Side-chain swaps in an antibody Fv directed at ribonuclease H

The binder, an antibody Fv, covered a surface of an alphaproteobacterial ribonuclease H made up of a glycine- and proline-rich loop, a neighbouring lysine–asparagine pair, and the last helix with its tail. All structures and binding outcomes described here came from computational prediction, and none was measured.

Target sequence: MGIKIYTDGSCLGNPGPGGWAAIIILNSVKKELSGGEKNTTNNRMELTAAIKSLEYFKKLKEQKNINETIKVYTDSNYVKDGISSWIYKWEKNNWKTSDKKNVKNIDLWKKLKELTKIYTVEWFWVKGHSNNPMNELADKLAKQATPI

Starting Fv: VH: EVQLQESGPSLVKPSQTLSLTCSVTGDSITNGFSSWIRKFPGNKLEYMGYIDPDGDTYYHPSLKSRISITRDTSKNQHYLQLSSVTTEDTATYYCANYFTKYWGEGTLVTVSA VL: DIVLTQSPATLSVTPGDSVSLSCRASQSISDKLHWYQQKSHESPRLLIKYAELSLSGIPSRFSGSGSGTDFTLSINSVETEDFGMYFCQQLNEYPLTFGGGTKLEIK

Folding the sequences together gives this model.
Amino acid sequence: MGIKIYTDGSCLGNPGPGGWAAIIILNSVKKELSGGEKNTTNNRMELTAAIKSLEYFKKLKEQKNINETIKVYTDSNYVKDGISSWIYKWEKNNWKTSDKKNVKNIDLWKKLKELTKIYTVEWFWVKGHSNNPMNELADKLAKQATPI
Amino acid sequence: EVQLQESGPSLVKPSQTLSLTCSVTGDSITNGFSSWIRKFPGNKLEYMGYIDPDGDTYYHPSLKSRISITRDTSKNQHYLQLSSVTTEDTATYYCANYFTKYWGEGTLVTVSA
Amino acid sequence: DIVLTQSPATLSVTPGDSVSLSCRASQSISDKLHWYQQKSHESPRLLIKYAELSLSGIPSRFSGSGSGTDFTLSINSVETEDFGMYFCQQLNEYPLTFGGGTKLEIK
């Protein structure tokens, strides 16, 4: 038994309309989440997918005790490297980059960081358009959810 | 059903400003990107720019010095202004909503002395 | 700017034939490509978003495929109402660009 989440986000134009999706596999049961935003970016949709998937488990945890490690698979190096590494420097540097500019998407990064305090999350990078059927499904759902 | 209709002059003299209106029914223009596209003689399409749901604009770099896209959300209209036109601006002009999902009927604008 | 090259420029067919229209990008655009149909004296109609996803109400005989630089619009068993122009558009980066079009005409 394991908990696996496959996330994806996409945006046209960038900025432009975009969509996000998450495929959650819990006890061999698949749950699909998706949504769209009329004005967004690729990185915001990738972050939103991760956030929404963990928020689903927050709701579920209140009904069931979930203590297992959650494995999140993303094709976004931005999300993986950000939550695994960059965020610690950003917090230490009062959410500024090394060249003293404000970190982008601070609102979403703070949300994601708080969720990772609640759960034990392992982050895995997957190559986009690979032979992983769940990543391909998340990709399709995100694009279908794009409001166009 | 979303419907778009372009209105404005069909003939403009060189050096004048081309002004077009897009009237939208069936949905609010704030629900998506409002675009202008033109089709030159010979079927070449050019994405001219947008005004997004938040009122921010994008303009094609080749037009940036001459183009303005604005809107009036209370009238559910968006507008194109193209200044200092030449005969090379002769085209059919389309407005579009939800980026480029729904298109107007198009209006031919000829730039001629 | 990303250049989209559509081929052939003109495709003459008999109703009932199955056809493929090509769009090639000058650099990778992932799958951020749309297909449009434009009939004479009509506005463009969006058929396919994200290279392969059909819009609601689009006949199932239309399908899209491809990613990266090579994209195809397929029409299985062309009907008389399908004749007209077909354009591809990339939405990967600004400026957004269109292909030159393929004219689908009756043989």

Numbering runs sequentially along each chain and follows no antibody convention. Binder residues are marked heavy or light, and all others belong to the target. Each design was made from, and compared with, the best one so far, called the incumbent.

Design 1. Heavy Tyr98→Asn/Lys101→Arg ranked higher than the starting Fv and became the incumbent. The arginine rested against Ile148, as the lysine had, while the asparagine only grazed that residue, and light Lys49 lost its packing there. The contacts did not explain the gain or show which swap supplied it. Both were carried forward.

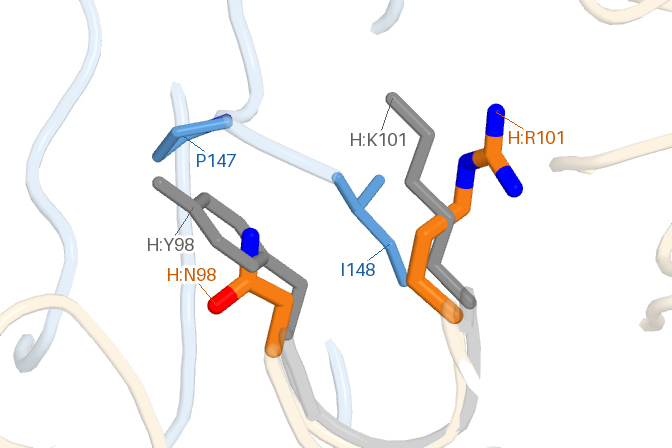
Heavy Tyr98→Asn/Lys101→Arg near Pro147 and Ile148, with old side chains in gray, new ones in orange and target residues in blue. These views use one predicted model apiece and draw its polar contacts as dashes; the text follows the consensus of the predictions, so the two can differ.

Design 2. Light Leu53→Ala/Tyr94→Arg was predicted to impair binding. The leucine had lain against Lys140, Lys143 and Gln144 on the helix, where the short alanine made no lasting contact. The tyrosine had covered Gly13 and Pro15 and hydrogen-bonded to the Pro15 backbone, whereas arginine only brushed them. Either loss could have been responsible.

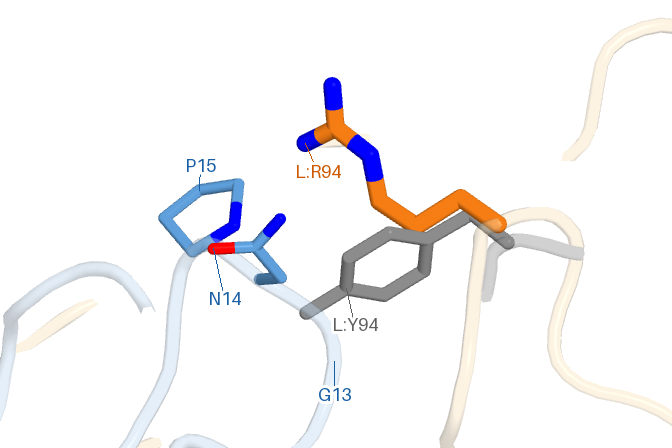
Light Tyr94→Arg beside target Gly13, Asn14 and Pro15.

Design 3. With light Asp31→Glu/Lys32→Asp, predicted affinity was much lower. Glutamate preserved the salt bridge to Lys143, but aspartate at light 32 lost the lysine's hydrogen bonds to Asn42 and the Cys11 backbone. A carboxylate cannot replace an amine as a hydrogen-bond donor, which made this swap the likelier cause.

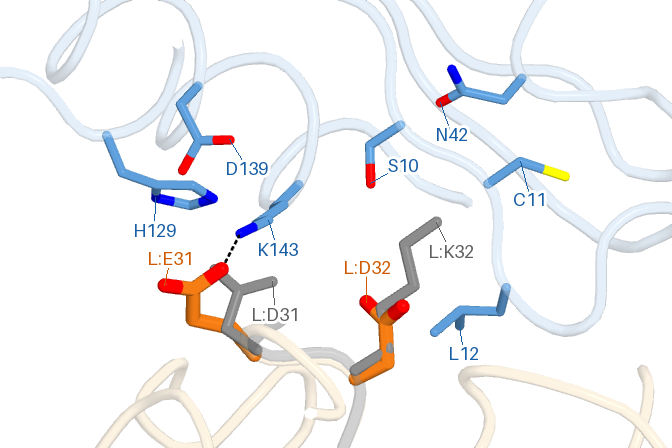
Light Asp31→Glu/Lys32→Asp with target residues including Cys11, Asn42, Asp139 and Lys143.

Design 4. Heavy Asn31→Asp/light Leu91→Ile ranked lower. Heavy 31 stayed at the fringe of Lys38, and isoleucine kept both the packing on Leu12 and the backbone hydrogen bond to Gly13. The cost may have been indirect: heavy Thr30 and heavy Asp52 lost their bonds to Lys38 and Asn39, respectively, although heavy CDR3 gained contacts with the tail.

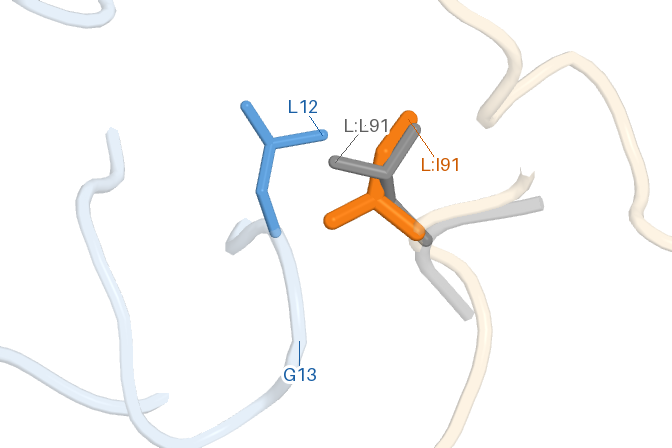
Light Leu91→Ile beside target Leu12 and Gly13.

Design 5. Heavy Asp52→Glu/light Tyr94→Asn was predicted to destabilize the complex greatly. The longer glutamate gave up the hydrogen bond to Asn39, and heavy Asp54 lost its own bond to that residue. Asparagine reproduced neither the tyrosine's packing on the loop nor its bond to Pro15. Two patches thus appeared to loosen together.

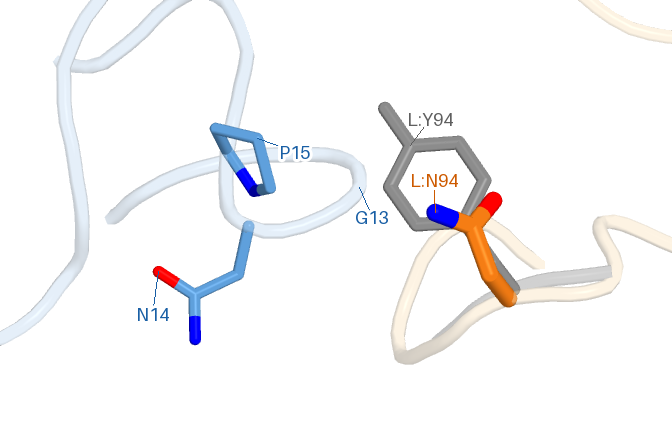
Light Tyr94→Asn with target Gly13, Asn14 and Pro15.

Design 6. After light Asp31→Gly/Tyr50→Glu, predicted binding was essentially unchanged, and the incumbent stayed. Glycine removed a salt bridge to Lys143, but also a negative charge close to Asp139. Glutamate lost the tyrosine's hydrogen bonds to Ser10 and Thr146 while still touching Leu12 and Lys143. Reduced repulsion and a new bond from the light Ser30 backbone to Lys143 may have offset the losses.

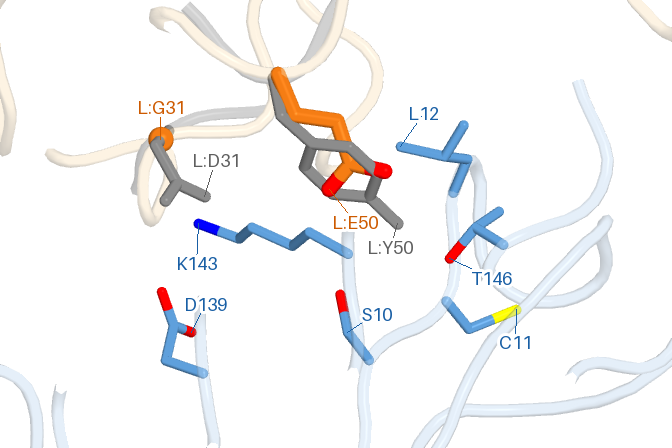
Light Asp31→Gly/Tyr50→Glu with target residues including Ser10, Asp139, Lys143 and Thr146.

Design 7. Heavy Tyr50→Glu/light Tyr94→Asp ranked far lower. The Fv could not be placed reliably, so its new contacts were unknown. Heavy Tyr50 had only skimmed Pro15, whereas light Tyr94 had both packed against it and bonded to it. Exchanging two rings for acids probably suited this uncharged loop poorly.

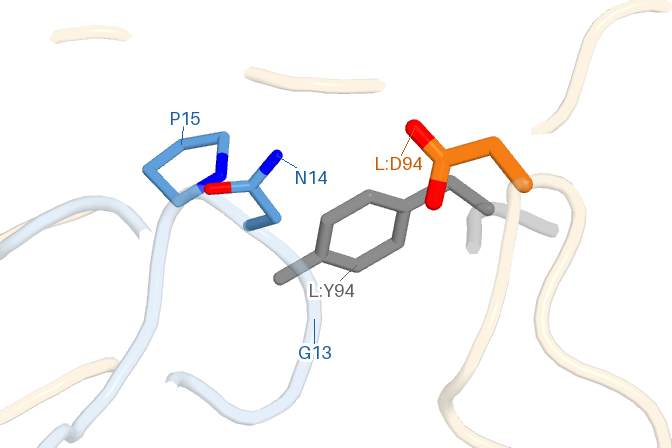
Light Tyr94→Asp with target Gly13, Asn14 and Pro15.

Design 8. For heavy Phe33→Ala/light Asn92→Gln, predicted binding was reduced. The phenylalanine had spanned Pro15, Gly16 and Asn39, and alanine held none of them. Light 92 remained marginal to Gly13 with either amide, so the missing ring was the more plausible cause.

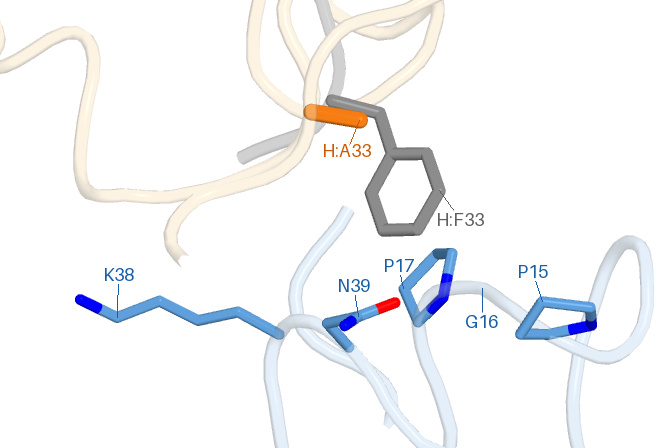
Heavy Phe33→Ala beside target Pro15, Gly16, Pro17, Lys38 and Asn39.

Design 9. Heavy Phe99→Asn/light Leu53→Phe was predicted to impair binding severely. Heavy Phe99 had pressed against Leu12, Gly13 and Pro17, a nonpolar patch on which the small, polar asparagine found no stable footing. Phenylalanine at light 53 kept the leucine's helix contacts, which suggested that the heavy swap did more of the damage.

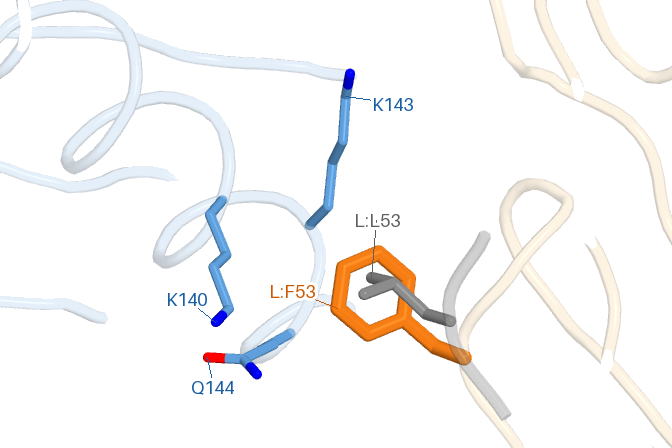
Light Leu53→Phe beside target Lys140, Lys143 and Gln144.

Design 10. Light His34→Tyr/Tyr50→His gave much lower predicted affinity. The new tyrosine retained Leu12 and reached Ile148, while histidine at light 50 lost the hydrogen bonds to Ser10 and Thr146. Design 6 had tolerated losing those bonds, so added bulk at light 34, or rearranged heavy-chain contacts around Lys38 and Asn39, may have contributed.

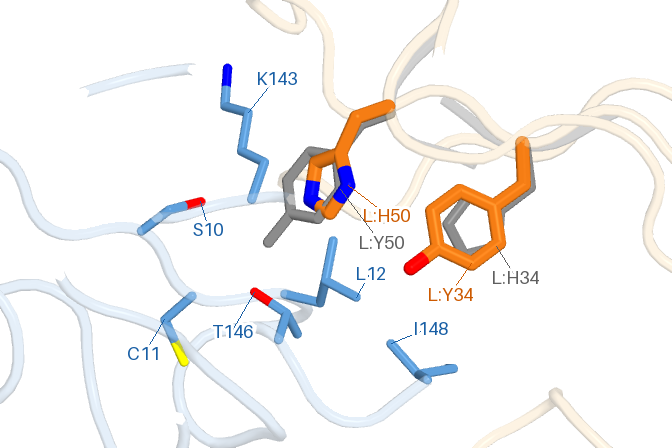
Light His34→Tyr/Tyr50→His with target residues including Ser10, Leu12, Thr146 and Ile148.

Design 11. Heavy Phe99→Pro/light Tyr94→Leu ranked far lower. No dependable binding arrangement emerged from which to read contacts. Both swaps removed rings that had lain on the loop around Gly13, and proline may also have distorted the backbone of heavy CDR3.

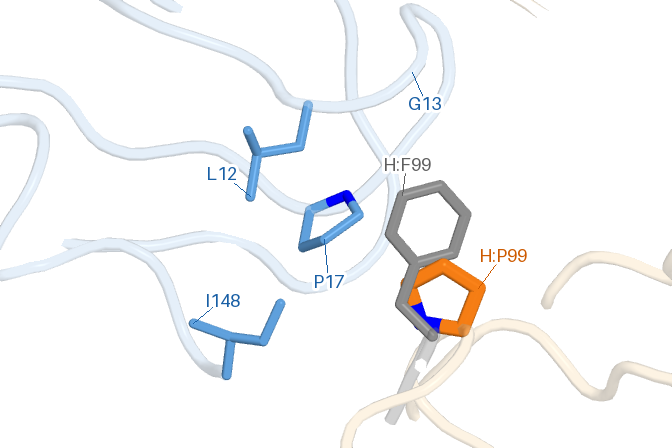
Heavy Phe99→Pro with target Leu12, Gly13, Pro17 and Ile148.

Design 12. Heavy Tyr50→Phe/light Tyr50→Asp was predicted to destabilize the complex strongly. The heavy swap lost only a glancing contact with Pro15. Aspartate at light 50 kept Lys143 alone, and light Lys32 left Cys11 and Leu12 for Ser10. Aspartate was perhaps too short to cover Leu12, which the glutamate of design 6 had still reached.

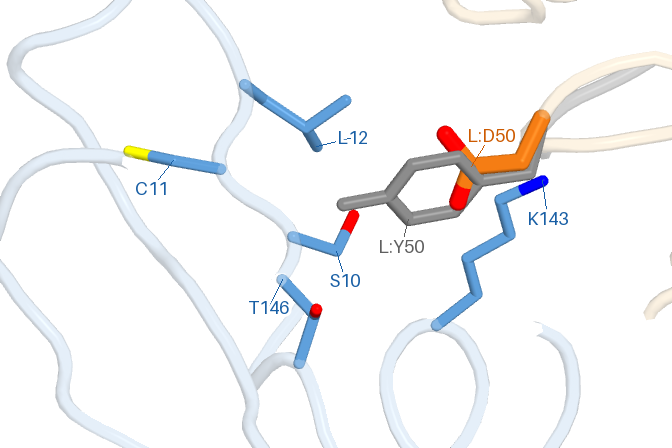
Light Tyr50→Asp beside target Ser10, Cys11, Leu12, Lys143 and Thr146.

Design 13. With heavy Asp52→Asn/light Leu53→Ile, predicted binding was improved, and both swaps passed into the new incumbent. Locally, contacts were lost: asparagine no longer bonded to Asn39, and isoleucine kept Lys143 and Gln144 but not Lys140. Elsewhere, heavy Asp27 formed a salt bridge with Lys38, and heavy Asn98 packed against Lys38 and bonded to the Pro147 backbone. The gain may have come from this resettling of the heavy chain, though neither swap could be credited alone.

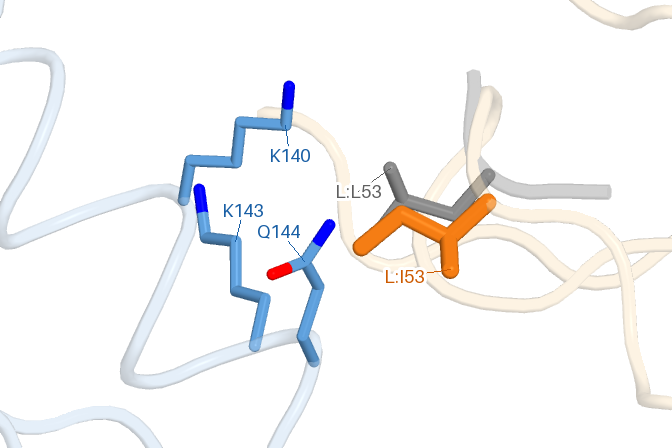
Light Leu53→Ile beside target Lys140, Lys143 and Gln144.

Design 14. Heavy Asp27→Trp/light Leu91→Tyr ranked far lower than the new incumbent. Uncharged tryptophan forfeited the salt bridge to Lys38. Tyrosine kept the leucine's contacts with Leu12 and Gly13, but its bulk may have displaced neighbours, since heavy Phe99 left Gly13 and light Lys32 left Leu12.

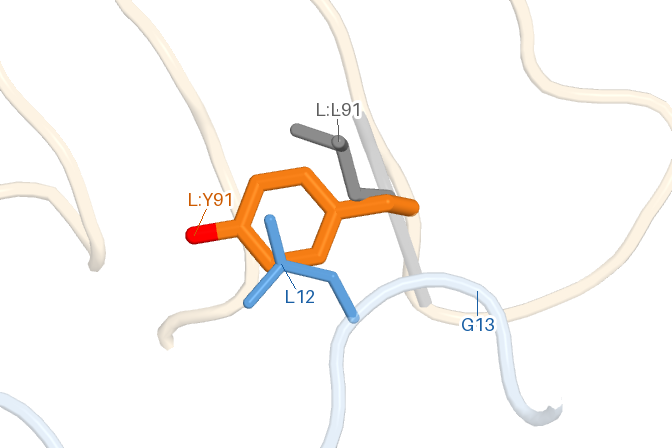
Light Leu91→Tyr beside target Leu12 and Gly13.

Design 15. Light Tyr50→Leu/Leu55→Val lowered predicted affinity. Leucine at light 50 touched Leu12, Lys143 and Ile148 but had no hydroxyl to offer Ser10 or Thr146. The shorter valine lost a faint contact with Ile148. Heavy Asn98 and heavy Phe99 also let go of the tail, which may have added to the cost.

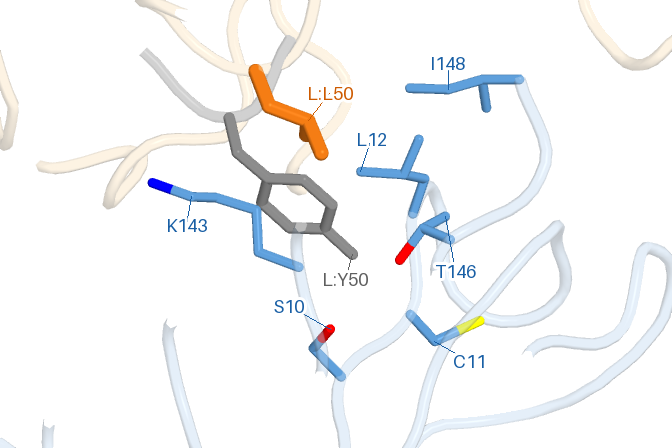
Light Tyr50→Leu with target residues including Ser10, Leu12, Lys143, Thr146 and Ile148.

Design 16. For light Leu55→Tyr/Leu96→Tyr, predicted binding was sharply reduced. Both rings made more contact than the leucines had, the first packing against Ile148 and the second against Gly13, with a hydrogen bond to its backbone. However, heavy Asp27 lost its salt bridge, and heavy Asn98 released Lys38 and Pro147. The larger side chains may have shifted the Fv at the heavy chain's expense.

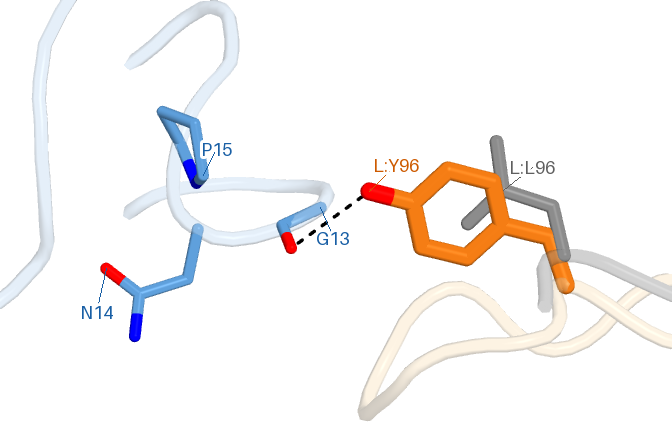
Light Leu96→Tyr beside target Gly13, Asn14 and Pro15.

Design 13 was the best overall. It carried heavy Asp52→Asn/Tyr98→Asn/Lys101→Arg and light Leu53→Ile, ranked far higher than the starting Fv, and had a confidently predicted interface.

Final Fv: VH: EVQLQESGPSLVKPSQTLSLTCSVTGDSITNGFSSWIRKFPGNKLEYMGYINPDGDTYYHPSLKSRISITRDTSKNQHYLQLSSVTTEDTATYYCANNFTRYWGEGTLVTVSA VL: DIVLTQSPATLSVTPGDSVSLSCRASQSISDKLHWYQQKSHESPRLLIKYAEISLSGIPSRFSGSGSGTDFTLSINSVETEDFGMYFCQQLNEYPLTFGGGTKLEIK

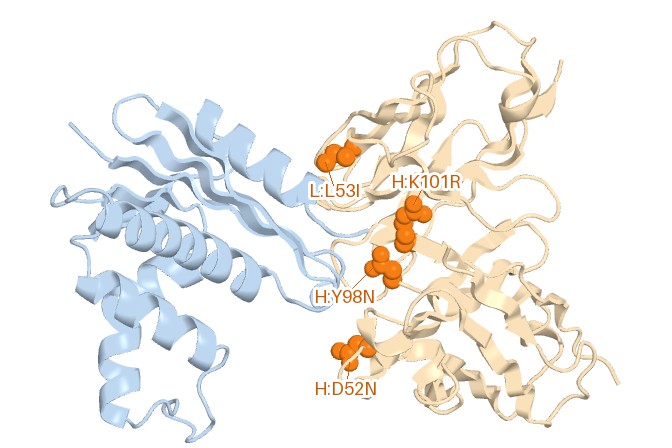
The whole final complex, with the target in pale blue, the binder in pale orange and side chains that differ from the start as orange spheres.

On the loop from Leu12 to Pro17, the predictions favored aromatic cover from heavy Phe33, heavy Phe99 and light Tyr94, supported by leucine at light 91 and by light Lys32 bonding to Cys11 and Asn42. On the helix and tail, they favored a medium-sized aliphatic residue at light 53, light Lys49 bonding to the backbone, and heavy Asn98 together with heavy Arg101. Tyrosine at light 50 linked Ser10 to Thr146, although glutamate was tolerated alongside light Gly31. At Lys38 and Asn39, the preferred design used the acids heavy Asp27 and heavy Asp54, and needed no charge at heavy 52.

Because swaps came in pairs, these single-position preferences remained inferences. The predictions argued against removing the rings on the loop, reversing the charge at light 32, or placing tyrosines at light 34, 55, 91 or 96, where retained or added contacts came with losses elsewhere.